The target is a DUF4259 domain-containing protein from Planctomycetota.

Target sequence: MGSWGPGIFDNDAARDHLFEVTRELADQVEQALADATALKLTGKTTTNAELAETLDAVLPNIEIICVLHESLGGGFLPEPESAAEWQSQFEQLAETSTAERRDVIRETFERLLRLAEQCWEE

Starting nanobody, numbered sequentially along the chain: EVQLVESGGGLVQAGGSLRLSCAASGFTSRNYITYWYRQAPGKEREWVAAIAYTGLTAYADSVKGRFTISRDNSKNTVYLQMNSLKPEDTAVYYCNVGLYDGKTWIDDYWGQGTQVTVSS

Backbone model:
Amino acid sequence: MGSWGPGIFDNDAARDHLFEVTRELADQVEQALADATALKLTGKTTTNAELAETLDAVLPNIEIICVLHESLGGGFLPEPESAAEWQSQFEQLAETSTAERRDVIRETFERLLRLAEQCWEE
Amino acid sequence: EVQLVESGGGLVQAGGSLRLSCAASGFTSRNYITYWYRQAPGKEREWVAAIAYTGLTAYADSVKGRFTISRDNSKNTVYLQMNSLKPEDTAVYYCNVGLYDGKTWIDDYWGQGTQVTVSS
């Protein structure tokens, strides 16, 4: 178990913890998207606007993942293909949102995708 | 070995309220949706409401605004709050759980049903 400085995150144990915390945030996003998809496939669907209301609860997870990665240089990031798929699903569910809200959602996922592409290239 | 037990049915006057419960046990994943269906005598079973593990909900048009589905994950229990009840709501109410993996339905389970009778 390595350590390279006096900072709270200057060791492998703290970095593993960061990864686990951010992995859980990502798992919540995936579960919410899976549930939304399953409901739509029943043919007994709510509108996209109603589904989007619940998904608003997990959008901050994307922002948190990005901020933690940029600030600490680590944590879980999805594969680029997964990040792109998440973006497509959230944008589809936000079709009835304001143009301003849709722009914020797009920009948030573009930020995630850039981080994921840089990470997974290596 | 998923098991579902409904409760809370009974007789109520029109305009009244009832709360149904569906207690579940035996789940091994979060990939499931819980439904309420109802069946009146001589009619086909009809869907009423659904709730996913994450709290996403859906309602049939005939009950929107009057019925509320909710869940308590600590008790593995789903509730159906029925307000402004009408004689047309009289039926046996069934809890149903559908399991899924990705986009595929794997299996489903049904409770025994609970009778709701709304008198005029």

Nothing was measured in the lab; every structure and outcome here was computed.

## Trial 1: position 54

Asparagine in place of the binder's Thr54 was predicted to weaken binding. In CDR2, the threonine had packed against target Gln31 and Asp35 and made two hydrogen bonds to Asp35, one involving backbone. The variant could not be placed with confidence, perhaps because a longer amide fits poorly where a hydroxyl sat. The starting design remained the baseline.

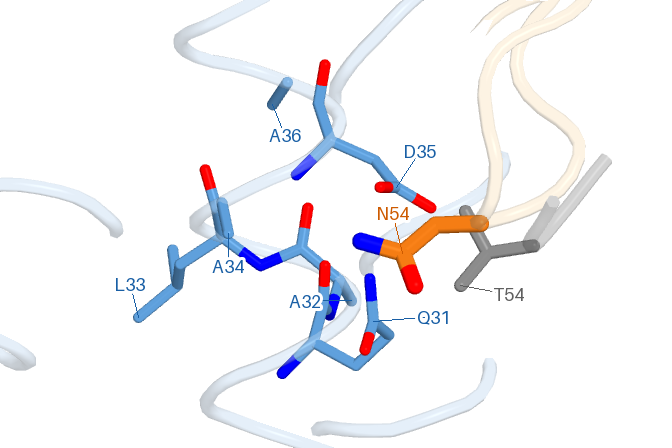
Asn54 overlaid on the earlier pose near target Gln31 and Asp35, with the old side chain gray, the new one orange and target residues blue. The close-ups each come from a single predicted structure, whose polar contacts are dashed; only those that persist from model to model count as bonds in the text.

## Trial 2: position 54

The predicted outcome for serine in place of Thr54 was a large gain over the baseline. Serine kept both hydrogen bonds and the packing on target Gln31 and Asp35, and added Ala32. Keeping the hydroxyl while shedding a methyl group probably let the loop settle closer to the helix. This design became the baseline.

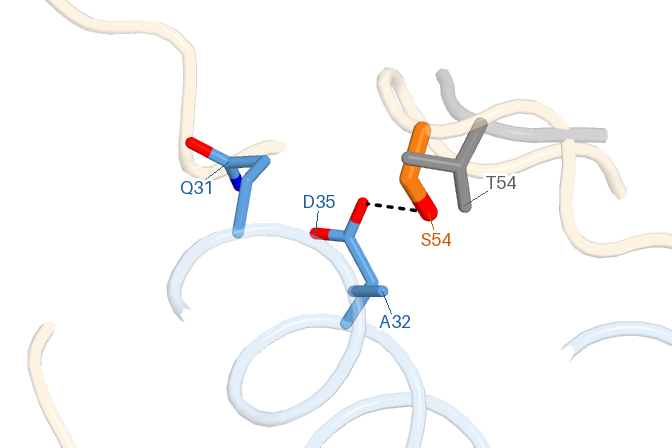
Serine in place of Thr54, beside target Gln31, Ala32 and Asp35.

## Trial 3: positions 56, 57 and 100

With proline in place of Leu56, serine in place of Thr57 and isoleucine in place of Tyr100, the binder was expected to grip less tightly. Pro56 lost the leucine's reach to target Ala36 and Leu51, while position 57 stayed marginal. In CDR3, Ile100 touched only target Ala38, giving up Ala34 and the tyrosine's hydrogen bonds. Contacts elsewhere shifted both ways. Reduced hydrophobic coverage may explain the loss, and the mutations were dropped.

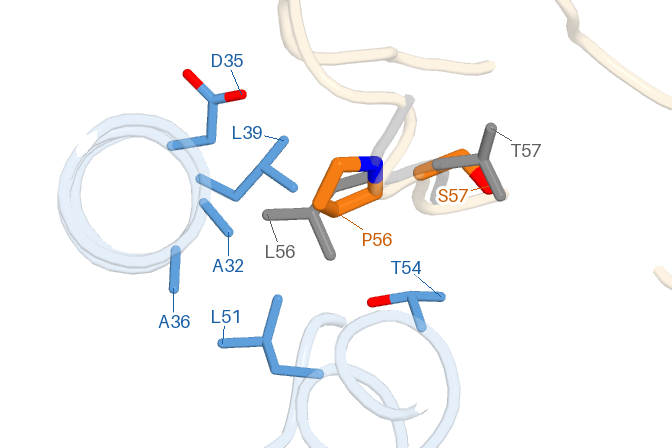
Pro56 and Ser57, with target Ala36, Leu39, Leu51 and Thr54.

## Trial 4: positions 33 and 35

Per the model, serine in place of Ile33 with arginine in place of Tyr35 probably lowered affinity sharply. These CDR1 residues had covered target Ala38, Leu39 and Thr42, and no reliable pose emerged without them. A small polar group and a charged one seem poor partners for that largely nonpolar surface. Neither was kept.

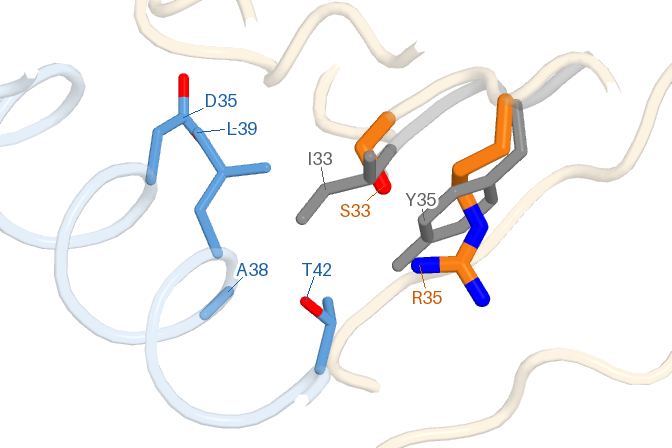
Ser33 and Arg35 overlaid on the earlier pose, near target Ala38, Leu39 and Thr42.

## Trial 5: positions 52 and 105

Histidine in place of Ala52 and proline in place of Trp105 greatly weakened predicted binding, leaving the pose uncertain. The alanine had sat against target Asp35, and the tryptophan had covered Ala38 and Thr42. Crowding at the first site or losing the broad ring at the second could each account for this. The baseline stood.

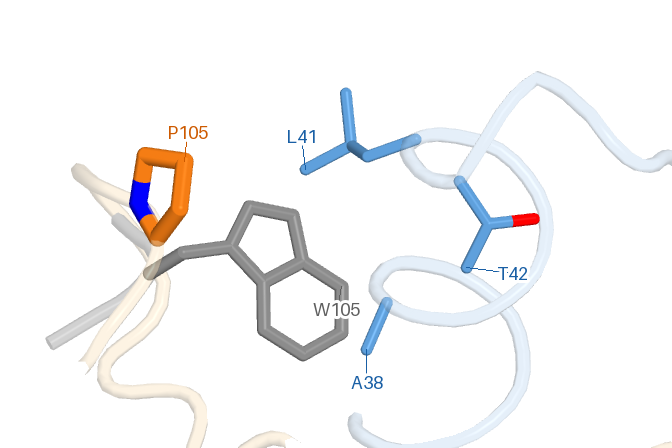
Pro105 superimposed on the earlier pose, beside target Ala38, Leu41 and Thr42.

## Trial 6: positions 33 and 50

For aspartate in place of Ile33 and threonine in place of Ala50, the computed outcome was a large loss. Ile33 had packed on target Ala38 and Leu39, and Ala50 had only grazed Leu39. The model found no convincing arrangement, plausibly because burying a carboxylate against nonpolar groups is costly. Both mutations were discarded.

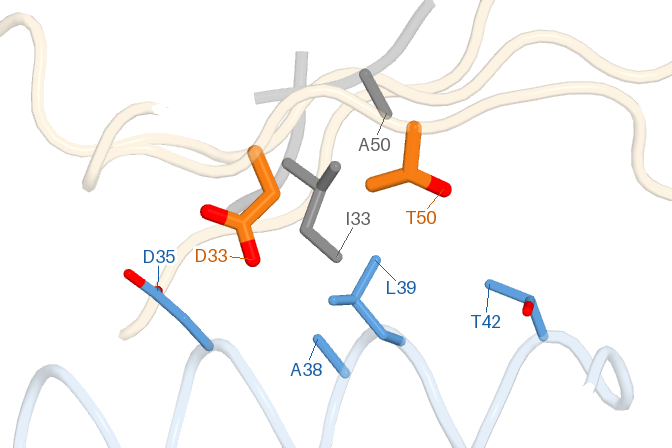
Asp33 and Thr50, with target Ala38 and Leu39.

## Trial 7: positions 30, 53 and 103

The form with lysine in place of Arg30, arginine in place of Tyr53 and tyrosine in place of Lys103 was predicted to hold the target far less tightly. Arg30 had packed on target Gln31 and formed a backbone hydrogen bond with it, Tyr53 had brushed Gln31 and Asp35, and Lys103 had rested on Thr37 and Leu41. Without a dependable pose, the cause stayed unclear. The baseline was retained.

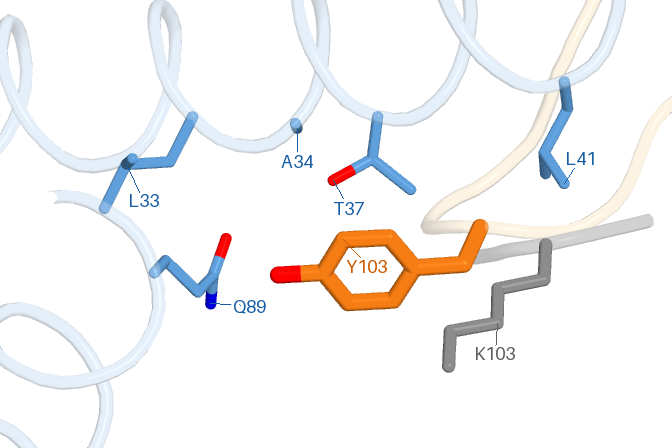
Tyrosine in place of Lys103, near target Thr37 and Leu41.

## Trial 8: positions 33, 52 and 56

Leucine in place of Ile33, glycine in place of Ala52 and alanine in place of Leu56 probably reduced affinity, according to the model. Leu33 preserved the packing on target Ala38 and Leu39. Gly52 and Ala56, however, hardly reached the target, and the contacts from position 56 to target Ala36 and Leu51 vanished. Binder Ser54 and Lys103 also lost packing. The two shortened side chains were the likelier cause, and nothing was carried forward.

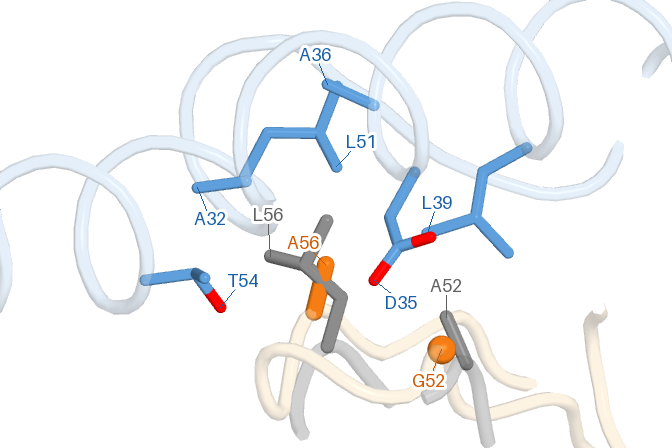
Ala56 and Gly52, facing target Asp35, Leu39, Leu51 and Thr54.

## Trial 9: positions 53, 54 and 105

Arginine in place of Tyr53, threonine in place of Ser54 and isoleucine in place of Trp105 weakened modelled binding severely, with no trustworthy pose. Tyr53 had made little contact, but the threonine reversed the gain of trial 2 beside target Asp35, and isoleucine offered Ala38 and Thr42 less surface than tryptophan. The baseline was unchanged.

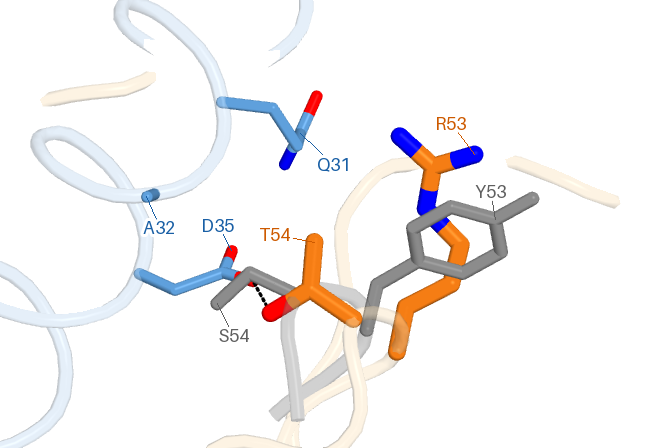
Thr54 and Arg53, near target Gln31, Ala32 and Asp35.

## Trial 10: positions 30, 35 and 58

The prediction for phenylalanine in place of Arg30, arginine in place of Tyr35 and lysine in place of Ala58 was a heavy loss. The original residues had met target Gln31, Thr42 and, lightly, Lys44 and Thr46. The new complex was too uncertain to read, though two added positive charges near target Lys44 may have been repelled. The set was rejected.

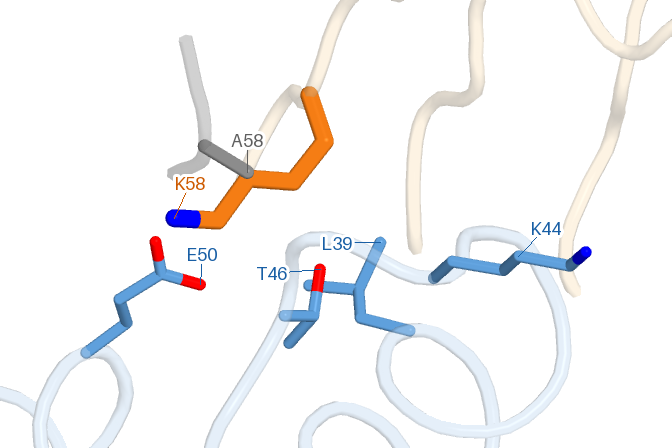
Lysine in place of Ala58, with target Lys44, Thr46 and Glu50.

## Trial 11: position 50

With phenylalanine in place of Ala50, the binder's predicted grip was much looser. The alanine had made only glancing contact with target Leu39, yet this mutation alone left the pose unresolved. The gap was probably too narrow for a ring: little contact need not mean spare room. Ala50 stayed.

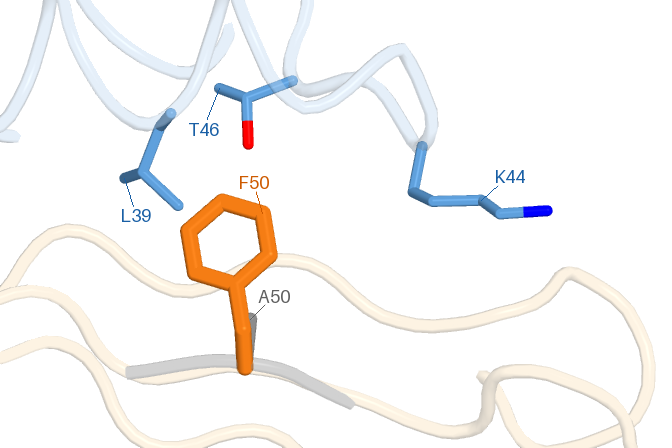
Phe50 laid onto the earlier pose, near target Leu39, Lys44 and Thr46.

## Trial 12: positions 33, 53 and 54

By the model's estimate, threonine in place of Ile33, alanine in place of Tyr53 and isoleucine in place of Ser54 cut affinity steeply. No clear pose formed. Besides trimming the lightly engaged Tyr53, the set put a hydroxyl by nonpolar target Ala38 and Leu39 and removed one beside Asp35, a likely mismatch at both sites. None was adopted.

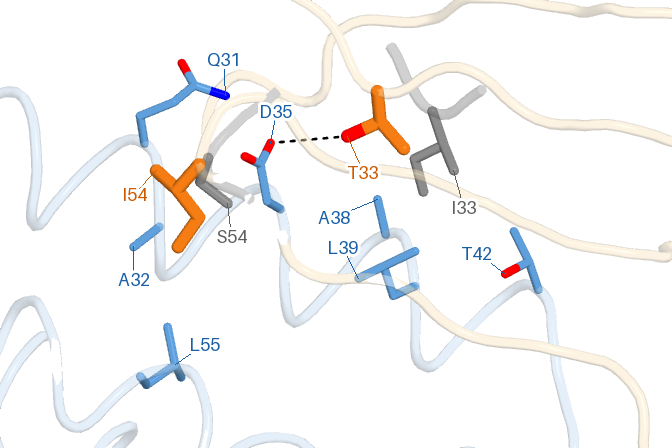
Ile54 and Thr33, with target Asp35, Ala38 and Leu39.

## Trial 13: positions 57 and 59

Lysine in place of Thr57 and asparagine in place of Tyr59 strengthened predicted binding. Lys57 skimmed target Leu39 as well as Thr46, position 59 had no lasting contact before or after, and binder Tyr35 gained packing on target Lys44. Lysine may suit this acidic target, but the contacts did little to explain the gain. Both mutations entered the baseline.

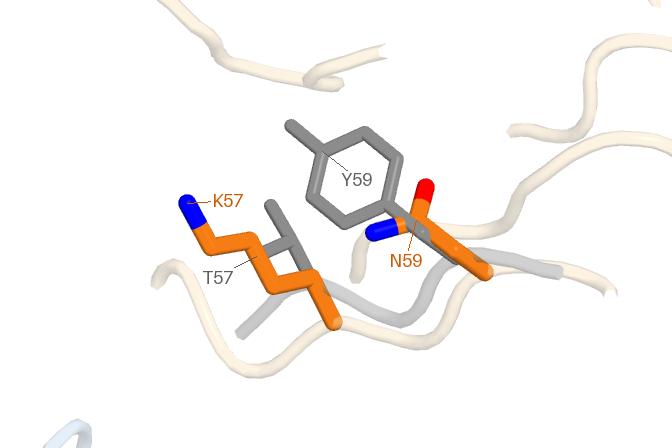
Lys57 and Asn59, with no target residue near enough to be drawn.

## Trial 14: positions 32 and 33

Against the new baseline, lysine in place of Tyr32 with threonine in place of Ile33 brought a large computed loss and no credible pose. Tyr32 had been only just within reach of target Asp35. Poorer coverage of target Ala38 and Leu39 by Thr33 would fit the earlier trials, although Lys32 may have contributed. The pair was dropped.

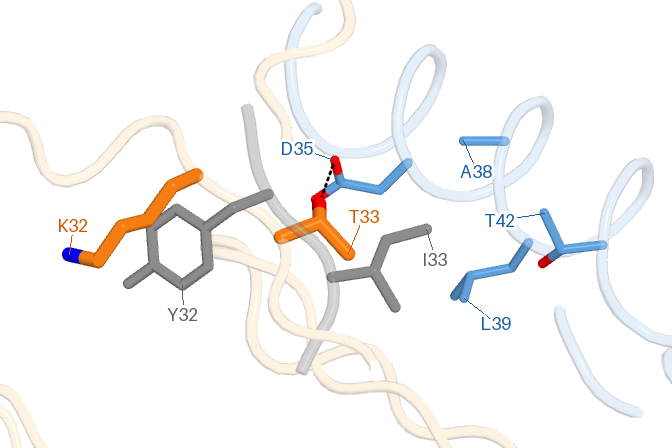
Thr33 and Lys32, near target Asp35, Ala38 and Leu39.

## Trial 15: positions 52, 100 and 103

The binder with threonine in place of Ala52, phenylalanine in place of Tyr100 and aspartate in place of Lys103 was expected to grip more tightly. Thr52 added a hydrogen bond to target Asp35 and packing on Leu39. Phe100 kept target Ala34 and Ala38 but gave up the tyrosine's hydrogen bonds. Asp103 largely withdrew from target Thr37 and Leu41, and binder Ser54 lost packing on Asp35. Thr52 may have taken over the tyrosine's polar role, though no mutation was tested alone. All three joined the baseline.

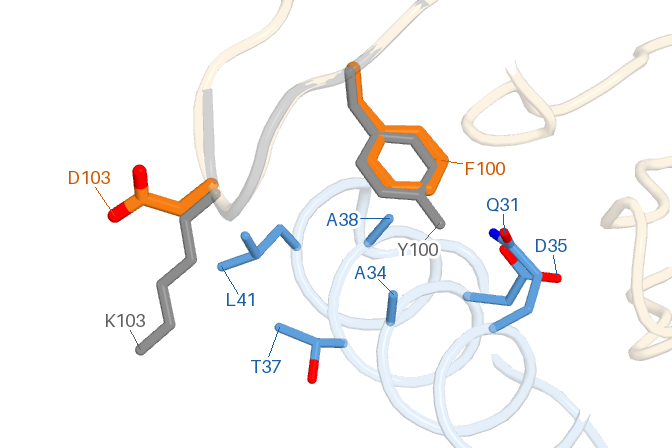
Phe100 and Asp103, with target Ala34, Asp35, Ala38 and Leu41.

## Trial 16: positions 58 and 100

Per the model, tryptophan in place of Ala58 with histidine in place of Phe100 probably lowered affinity substantially. Trp58 added target Leu39 to its contact with Lys44, and His100 added a hydrogen bond to Asp35. However, binder Lys57 lost a backbone hydrogen bond to target Thr46, and Trp105 came off Ala38. The bulky tryptophan may have displaced its neighbours, outweighing the new contacts. The baseline held.

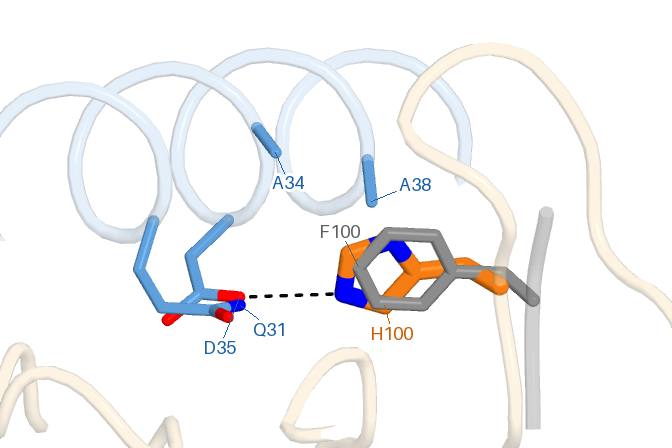
Histidine in place of Phe100, beside target Ala34, Asp35 and Ala38.

## Trial 17: position 33

Phenylalanine in place of Ile33 weakened predicted binding drastically, leaving no confident placement. Since the ring is also hydrophobic, the site against target Ala38 and Leu39 appeared to select for size and shape too. Ile33 was kept.

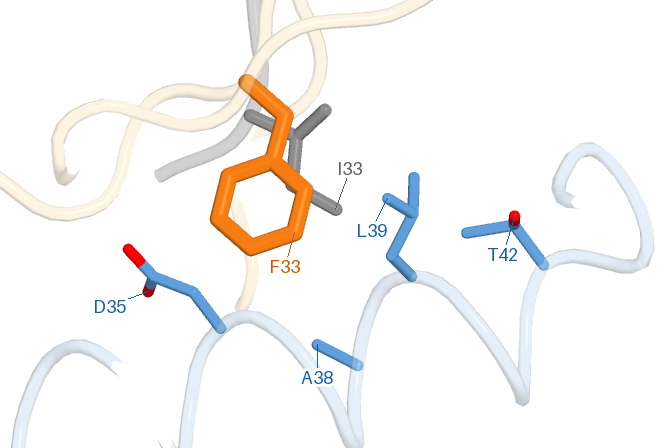
Phenylalanine in place of Ile33, near target Ala38 and Leu39.

## What the predictions favor

The best design came from trial 15 and carried Thr52, Ser54, Lys57, Asn59, Phe100 and Asp103. Its modelled interface was confident, and its predicted binding far exceeded that of the start.

Final sequence: EVQLVESGGGLVQAGGSLRLSCAASGFTSRNYITYWYRQAPGKEREWVAAITYSGLKANADSVKGRFTISRDNSKNTVYLQMNSLKPEDTAVYYCNVGLFDGDTWIDDYWGQGTQVTVSS

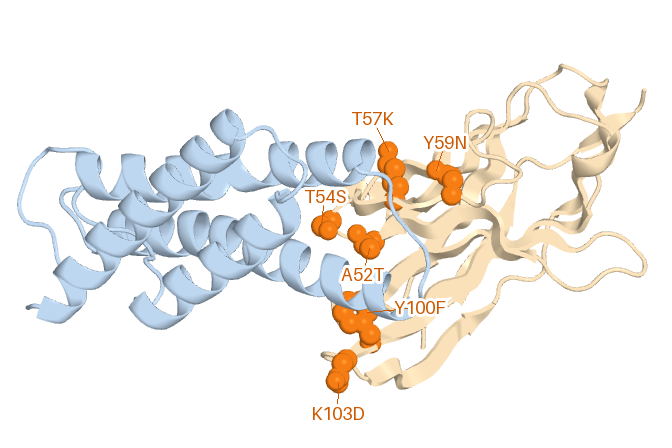
The final complex, with the target pale blue, the binder pale orange and the mutated side chains as orange spheres.

The predictions favor small hydroxyl side chains around target Asp35: serine at binder position 54, the only isolated improvement, and, less certainly, threonine at 52. The adjoining nonpolar surface suits aliphatic Ile33 on target Ala38 and Leu39, Leu56 reaching Ala36, Leu39 and Leu51, and aromatic Phe100 and Trp105 flanking Ala38. At the edges, the final model paired binder Arg30 with target Glu24 in a salt bridge, placed Lys57 against Thr46 and Glu50, and packed Tyr35, Trp47 and Ala58 on Lys44.

Single mutations argue against rings at binder positions 33 and 50, and against side chains larger than serine at 54. Combined mutations more tentatively warn against polar residues at 33, arginine at 35 or 53, bulk at 58, and shrinking Leu56 or Trp105.